Q: The target is a MarR family transcriptional regulator from Bacillota, with this sequence: MAEKQLEVLLRQFKELTRVYRDAVSHSGVSENVFWIWYSLILFDDEYSQQDLSNTWSLAKQTVNNIITQMVHNHYVILELVPDSRNRKIIRLTDRGRQYGASIVKPIFEAEKRVLQRIDPGELVACTTALTKFTSILKEEIDEG

The starting minibinder is: MSFLAYFIEIARWLRRLEDAGSPDPAALDALEAEANRRAERLEQENTPEGRKAAELLRLLMQSGREHIESGGTADDFLAPVRLVRA

Computed backbone of the complex, before any changes:
Amino acid sequence: MAEKQLEVLLRQFKELTRVYRDAVSHSGVSENVFWIWYSLILFDDEYSQQDLSNTWSLAKQTVNNIITQMVHNHYVILELVPDSRNRKIIRLTDRGRQYGASIVKPIFEAEKRVLQRIDPGELVACTTALTKFTSILKEEIDEG
Amino acid sequence: MSFLAYFIEIARWLRRLEDAGSPDPAALDALEAEANRRAERLEQENTPEGRKAAELLRLLMQSGREHIESGGTADDFLAPVRLVRA
């Protein structure tokens, strides 16, 4: 019984991933570039390359390559913060904000509409359970 | 603001506490107070959207706090966010 419910849950997560992947495929940029734009548009201040790497589980070199290209295209500028242990703060230019917003807008607006049609309590219960599952599984694998 | 945005924001707050050392109850109380103040501002918009966002923010903060207090990491709290990118 519980084993069957876990299987259903994992299948629903795969379907969620597929829905997002399909939607992102229409954005005109690669998935890694899309999710970096998603983060930059939402968090304009004090967002670092390390934050992007951590949020999306992206290699630091991958993030750096994408951000360097965005600097070249005048979408962002980088500020090195003294005594911040190699943190570079990424700041959107006006050009970057306009371009990035246009890329993420369809998915961002759809997510806002979903939130209006779903119970926040049910949504958080689902993500809380996933967070617990992930944490416990990691611990059990590490101890094994 | 979307669900993912609130989730990522809470995770970033938790990570900054974690980087400063193991979070203590006072630091977590301060973060929860800030989340509650933001939720109050969303409720003051007096819209169904604002009320749902306020409820979401409060529940996410509670979930994040419980996760850290039980020994979890800020990185593991991001697991649901990472599902979207496969």
């Amino acid at each position: 019984m519980a084993e069957k419910q876990l299987e259903v849950l994992l299948r629903q997560f795969k379907e969620l991933t597929r829905v997002y992947r399909d939607a992102v495929s229409h954005s005109g940029v690669s998935e890694n570039v899309f999710w970096i734009w998603y983060s930059l548009i939402l968090f304009d201040d004090e967002y670092s390359q390390q934050d992007l790497s951590n949020t999306w589980s992206l290699a630091k070199q991958t993030v750096n390559n994408i951000i360097t290209q965005m600097v070249h295209n005048h979408y962002v500028i980088l500020e090195l913060v003294p005594d911040s242990r190699n943190r570079k703060i990424i700041r959107l230019t006006d050009r970057g904000r306009q371009y990035g917003a246009s890329i993420v807008k369809p998915i961002f607006e759809a997510e806002k509409r979903v939130l209006q049609r779903i119970d926040p309590g049910e949504l958080v219960a689902c993500t809380t359970a996933l967070t617990k599952f992930t944490s416990i599984l990691k611990e059990e694998i590490d101890e094994g | 603001m979307s669900f993912l945005a609130y989730f990522i924001e809470i995770a970033r707050w938790l990570r900054r506490l974690e980087d400063a050392g193991s979070p203590d109850p006072a630091a977590l109380d301060a973060l929860e107070a800030e989340a509650n103040r933001r939720a109050e501002r969303l409720e003051q918009e007096n819209t169904p959207e604002g009320r749902k966002a306020a409820e979401l923010l409060r529940l996410l903060m509670q979930s994040g706090r419980e996760h850290i207090e039980s020994g979890g990491t800020a990185d593991d709290f991001l697991a649901p966010v990472r599902l979207v990118r496969a």

A: All structures and outcomes here are computed, with each effect judged by comparing predicted interfaces rather than by measurement.

Q: The first trial is M1Y/F3I/I8Y. In the binder, M1 grazes the target, F3 rests on target L123, and I8 sits against target F43, T55 and W56. What happens?

A: Predicted binding is reduced. Y1 still makes little contact and I3 adds target V114 and L115, but Y8 loses W56. Tyrosine may fit that site less well than a compact, branched side chain, though the three substitutions cannot be separated.

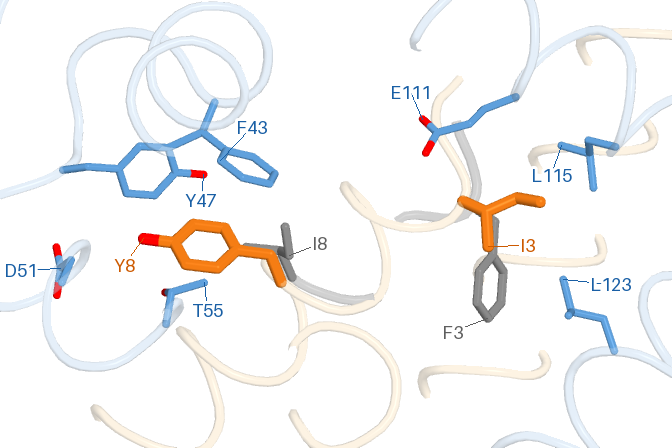
I8Y and F3I near target F43, T55, L115 and L123, with old side chains gray, new ones orange and target residues blue. These views use one predicted model apiece and draw its polar contacts as dashes; the text counts only contacts that most of the models share.

Q: What about L59Y/E66K/V84H? Binder L59 lies on target P120 and V124, E66 has no lasting contact, and V84 nestles among target Y20, W35 and W56.

A: It ranks much lower. Y59 trades target P120 for G121, K66 makes no lasting contact, and H84 keeps the same aromatic neighbors. A polar ring may suit that hydrophobic cluster poorly, or the larger Y59 may displace its helix.

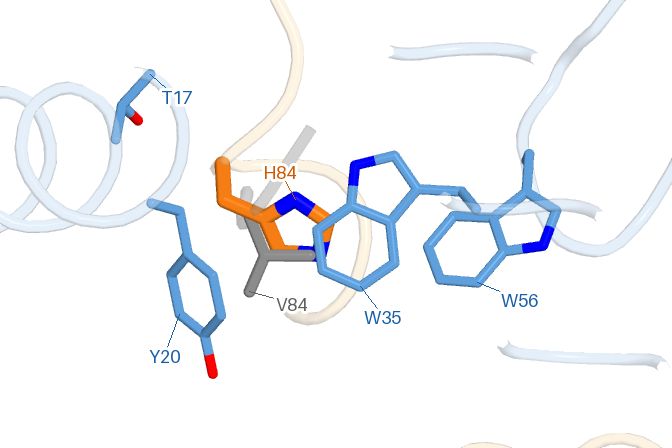
V84H beside target Y20, W35 and W56.

Q: In L56H/L83F, binder L56 starts against target L115 and P120. L83 touches target F13 and L130, with a backbone hydrogen bond to T17. How does it fare?

A: It is a poorer predicted binder. F83 keeps those contacts, and H56 adds a hydrogen bond to the target's L115 backbone. However, binder K52 loses its bond to the target's I118 backbone, and binder R12 its salt bridge to target D51. The new bond may not repay those losses.

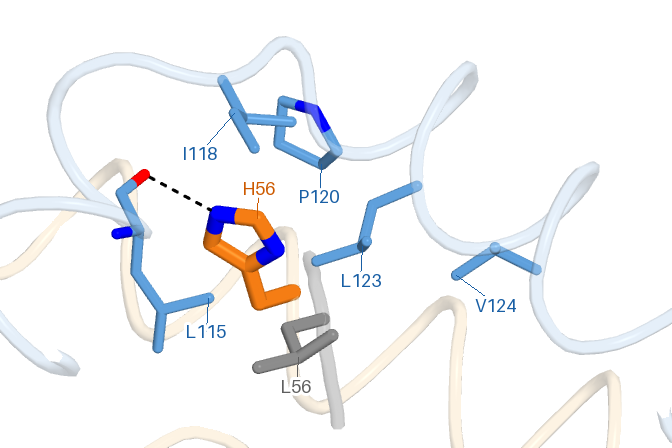
L56H near target L115, I118 and P120.

Q: Next is M1Y/P80L/A86Y. Binder P80 contacts target T127 and L130, while M1 and A86 only brush the target.

A: The design ranks lower. L80 keeps both partners, Y1 remains peripheral, and Y86 gains a backbone hydrogen bond with target R21. The contacts do not explain the decline.

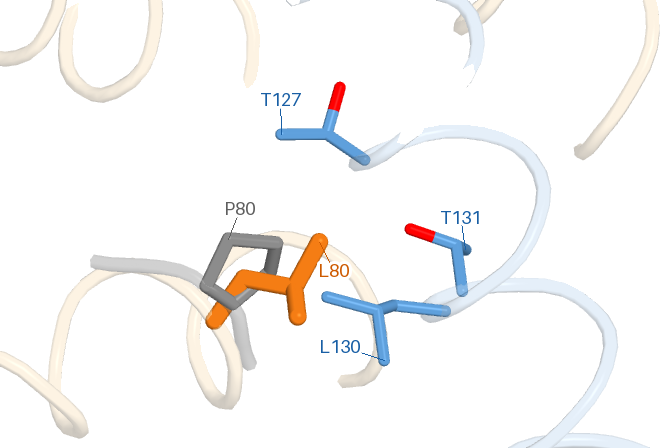
P80L beside target T127, L130 and T131.

Q: And E9L/R85Y? Binder E9 touches target F43. R85 lies against target W35, W56 and L58, and hydrogen-bonds to N32 and the backbone of W56 and S57.

A: Predicted binding is essentially unchanged, so the starting design remains the running best. L9 still touches F43. Y85 gives up the hydrogen bonds but contacts target E31 and both tryptophans, suggesting that covering those rings may matter more than the bonds.

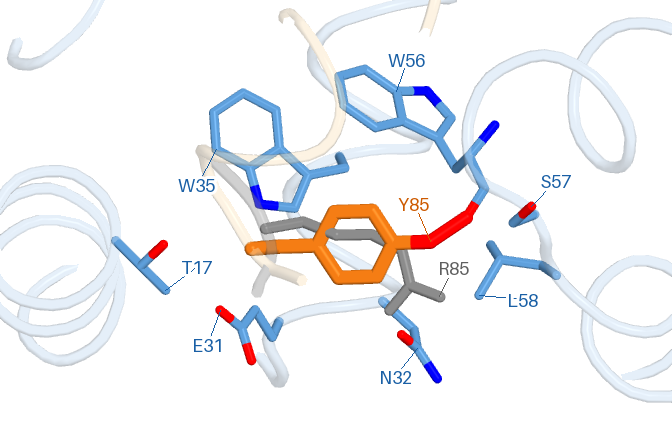
R85Y among target E31, N32, W35 and W56.

Q: L4E/E55V changes binder L4, which sits against target W35, Y38 and E111, and binder E55, which touches target P120 near the like-charged D119. What follows?

A: Predicted binding is greatly reduced. V55 keeps P120 and removes that repulsion. E4 hydrogen-bonds to target Y20 and Y38, but loses W35 and brings a negative charge close to E111, whose hydrogen bond with binder S2 disappears. An acid in this largely aromatic pocket is the likely problem.

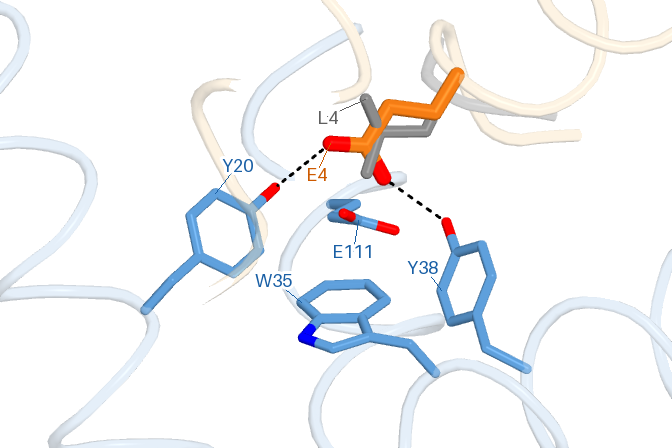
L4E among target Y20, W35, Y38 and E111.

Q: How about F7D/E55S/D75N? Binder F7 rests on target T127, E55 is beside target P120 and D119, and D75 skims target N54.

A: It ranks far lower, and the prediction cannot place the binder reliably. No new contacts can be trusted. Replacing a large hydrophobic ring with a small acid could leave a gap and bury a charge, but that is an inference.

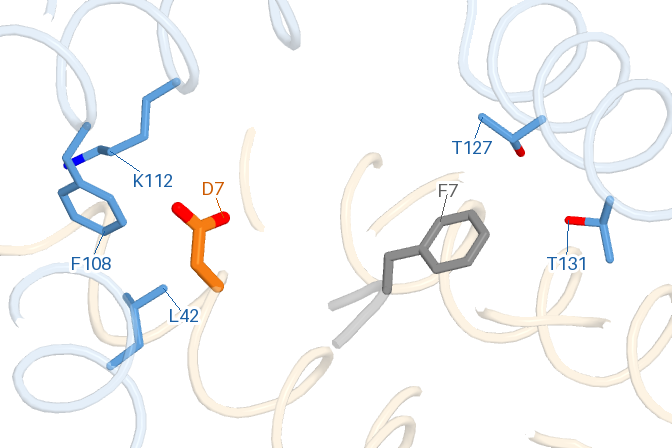
F7D near target T127 and T131, with the variant laid onto the earlier design's pose.

Q: A5V/R15N replaces binder A5, which touches target L42, and R15, which only just reaches target N54. What is the result?

A: This is a much poorer predicted binder, again without a dependable placement. The modest original contacts do not explain so large an effect, and either substitution could be responsible.

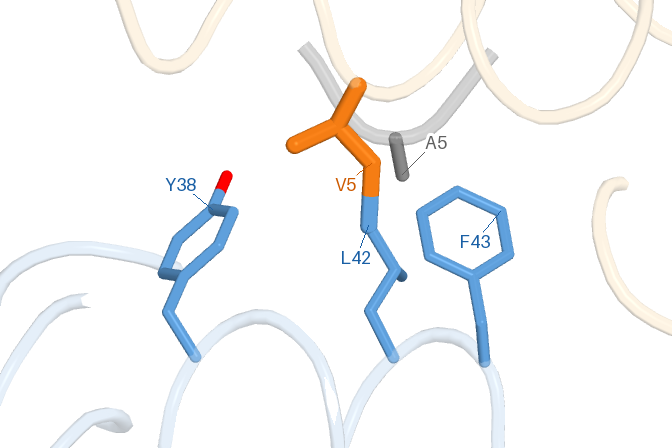
A5V near target Y38, L42 and F43.

Q: Now take E49R/R82K/L83P. Binder E49 touches target Q116, R82 hydrogen-bonds to target S57 and the backbone of N54 and T55, and L83 meets target F13, L130 and T17.

A: Predicted binding is sharply reduced, and the binder's position becomes uncertain. Proline lacks a backbone NH and may distort the binder's fourth helix, while lysine cannot reproduce arginine's spread of hydrogen bonds. Either could contribute.

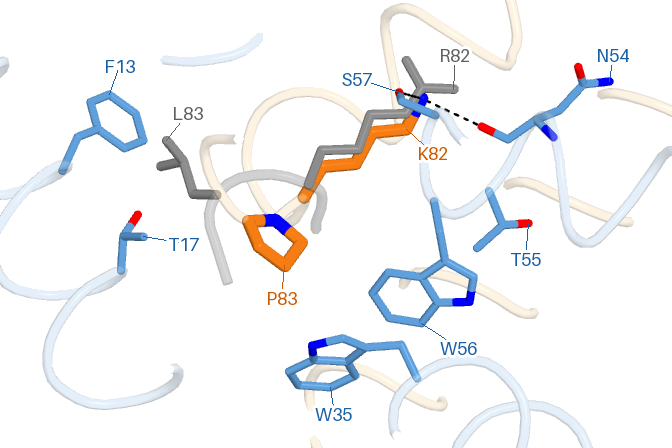
R82K and L83P near target F13, T17, N54, T55 and S57.

Q: What does F3Y/A5G do, with binder F3 on target L123 and A5 on target L42?

A: Predicted binding is improved, and this becomes the running best. Y3 keeps L123, adds target E111 and V114, and hydrogen-bonds to target Y20. G5 makes only glancing contact, while binder M1 settles against target F43. The hydroxyl plausibly anchors the ring, and glycine may allow a closer approach, but neither substitution is tested alone.

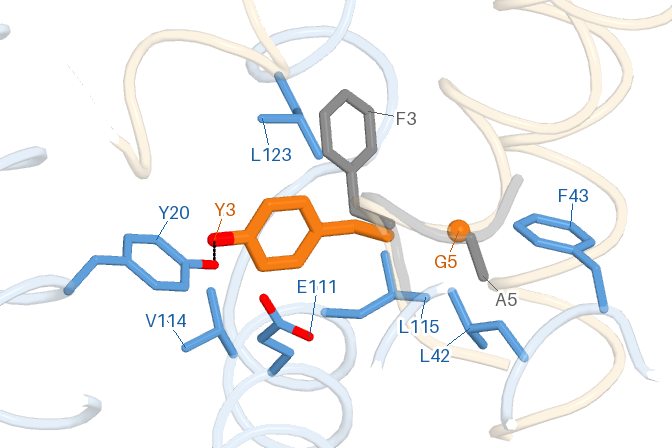
F3Y and A5G near target Y20, L42, E111, V114 and L123.

Q: On that design comes S2T/I10V/E55R. Binder S2 hydrogen-bonds to target Y38 and E111, I10 has no persistent contact, and E55 still lies near target D119 and P120.

A: It ranks higher and takes over as the running best, carrying all five substitutions forward. T2 keeps the Y38 bond and touches target F108 and E111, though the E111 bond goes. V10 has no persistent contact, and R55 forms a salt bridge with D119. Turning repulsion into attraction probably helps, although the gain belongs to the set.

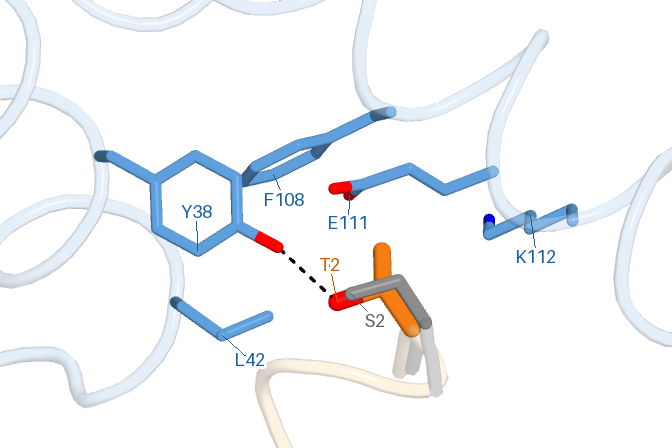
S2T beside target Y38, F108 and E111.

Q: What of E9V/L83M? Binder E9 touches target F43, and L83 touches target F13 while its backbone bonds to T17.

A: Predicted binding stays about level, and neither substitution is kept. V9 and M83 make the same contacts as their predecessors. Flexible methionine seems an adequate stand-in for leucine, and the charge at position 9 appears dispensable.

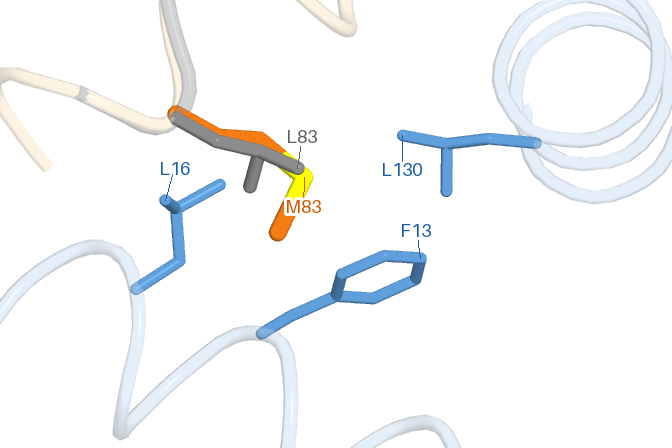
L83M near target F13, L16 and L130.

Q: Consider L4F/G5D/R12V. Binder L4 now contacts target Y20, W35, Y38 and E111, and G5 grazes the target. R12 forms salt bridges with target E46 and D51, bonds to the E46 backbone and lies against Y47.

A: The variant is a far poorer predicted binder. F4 retains only Y20, D5 touches target L42, and V12 has no stable partner. Binder Y3 also shifts from target Y20 to T127. The first helix probably sits differently, having lost both a close hydrophobic fit and a charged anchor.

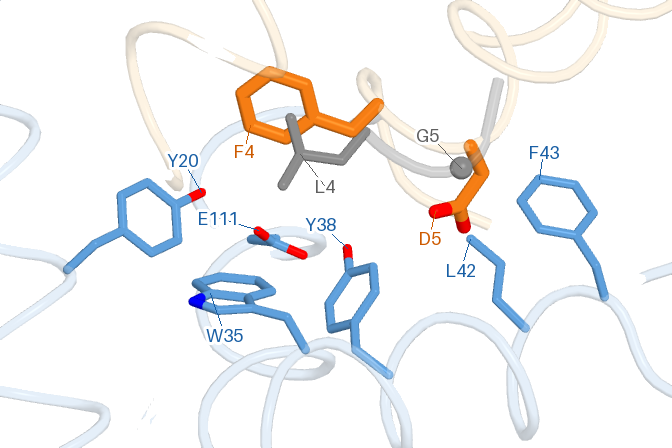
L4F and G5D near target Y20, W35, Y38 and L42.

Q: Y3L/G5L replaces binder Y3, bonded to target Y20 and touching E111 and V114, along with the lightly contacting G5. Where does it rank?

A: It ranks lower than the running best. L3 keeps only E111. L5 gains target L42 and F43, but binder L4 loses target Y20 and W35. Losing the tyrosine anchor, perhaps along with added bulk at position 5, may ease the helix out of its pocket.

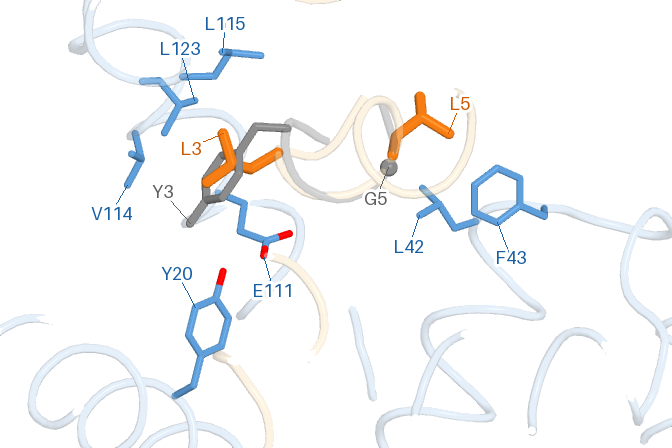
Y3L and G5L near target Y20, L42, F43, E111 and V114.

Q: And T2I/Y3I/S63N? Binder T2, Y3 and S63 hydrogen-bond to target Y38, Y20 and T128, respectively.

A: Predicted binding is reduced. N63 preserves its bond and adds target V124. I2 touches target Y38, F108, E111 and K112, and I3 touches V114 and L115, but neither side chain can hydrogen-bond. The extra nonpolar contact apparently does not replace the two hydroxyls.

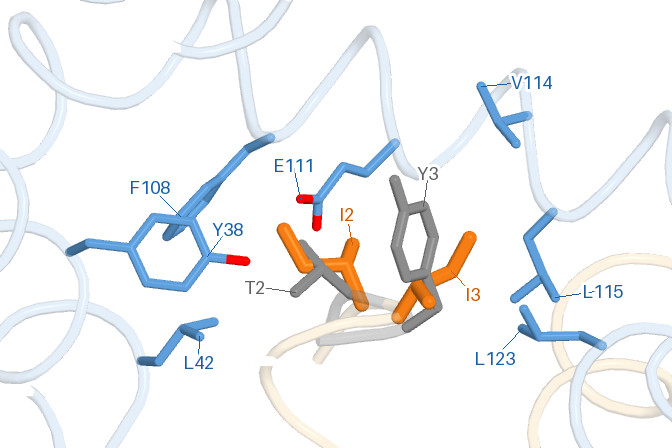
T2I and Y3I near target Y38, F108, V114 and L115.

Q: In L4D/E9M, binder L4 starts in the pocket of target Y20, W35, Y38 and E111, and E9 starts on target F43. What comes of it?

A: The result is a poorer predicted binder. M9 keeps F43. D4 bonds to Y20 but loses W35 and sits near the like-charged E111. Since other hydrophobic residues seem tolerated at position 9, the acid is the likelier cause, echoing L4E.

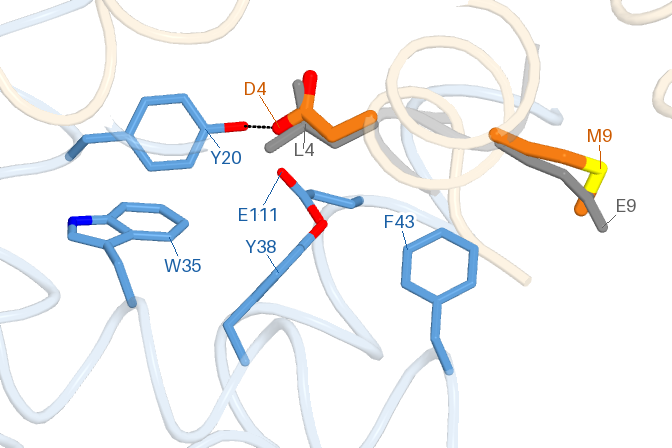
L4D and E9M near target Y20, W35, F43 and E111.

Q: How does K52Q/S63N/V84K compare? Binder K52 bonds to the target backbone at L115, Q116 and I118, S63 bonds to target T128, and V84 sits among target Y20, W35 and W56.

A: It ranks much lower. N63 keeps its bond, but Q52 loses all three. K84 leaves W56, bonds to Y20 and forms a salt bridge with target E111, while binder Y3 loses both of those partners. The lysine may be displacing Y3, so a new salt bridge can come at a cost.

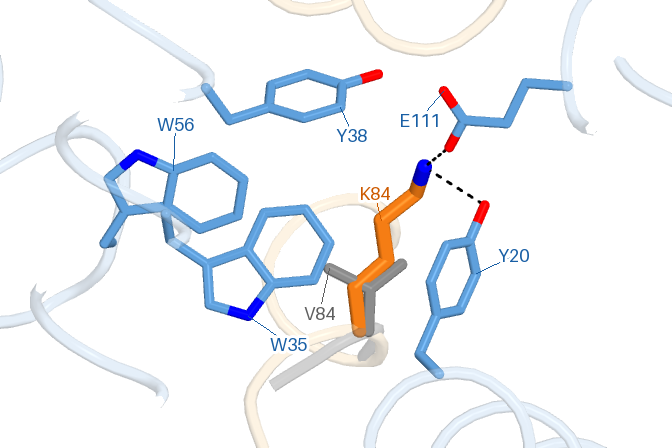
V84K among target Y20, W35, W56 and E111.

Q: What about G5D/R82E? Binder G5 skims target Y38, L42 and F43, while R82 touches target S57 and bonds to the backbone of N54 and T55.

A: Predicted binding is severely reduced, with no reliable placement. Glutamate cannot donate hydrogen bonds to backbone carbonyls as arginine does, and aspartate at position 5 would face a hydrophobic surface. Both are plausible causes.

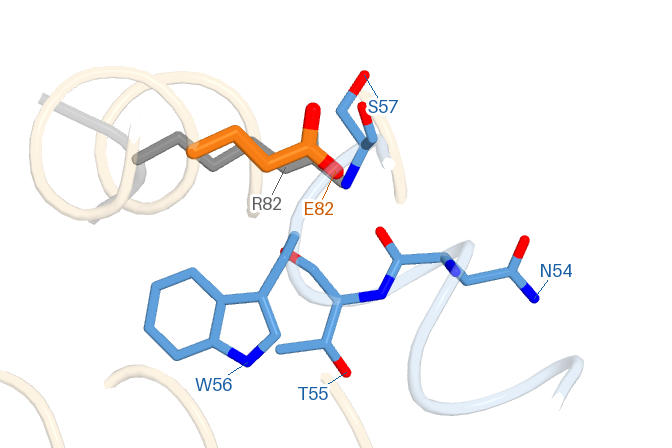
R82E near target N54, T55 and S57, with the variant laid onto the earlier design's pose.

Q: Which design is best overall?

A: The one carrying S2T/F3Y/A5G/I10V/E55R, which ranks higher than the start and has a confidently predicted interface. Its sequence is: MTYLGYFIEVARWLRRLEDAGSPDPAALDALEAEANRRAERLEQENTPEGRKAARLLRLLMQSGREHIESGGTADDFLAPVRLVRA

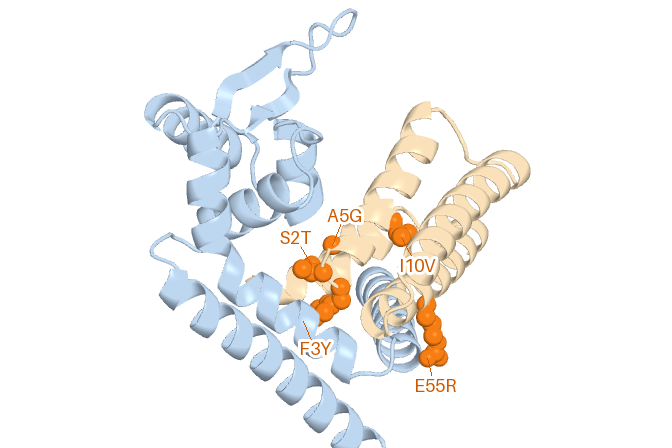
The whole final complex, with the target pale blue, the binder pale orange and side chains that differ from the start as orange spheres.

Q: What does this target want from a binder?

A: The substitutions came in groups, so preferences at single positions are inferences. The predictions favor compact hydrophobic residues against the target's aromatic surface: binder L4 and V84 around target Y20 and W35, and I8 against target F43 and W56. Binder F7, L56, L59, L60 and P80 cover the target's stretch from L115 to L130.

They also favor hydroxyls at binder T2 and Y3, bonding to target Y38 and Y20, and very little bulk at position 5. Positive charges suit binder R12, facing target E46 and D51, and R55, facing target D119. Binder K52 and R82 supply hydrogen bonds to the target's backbone.

Binder position 9 appears tolerant, 83 accepts methionine, and 85 accepts tyrosine. The predictions argue against acids at 4, 5, 7 and 82, histidine or lysine at 84, proline at 83, and new contacts gained by displacing existing anchors.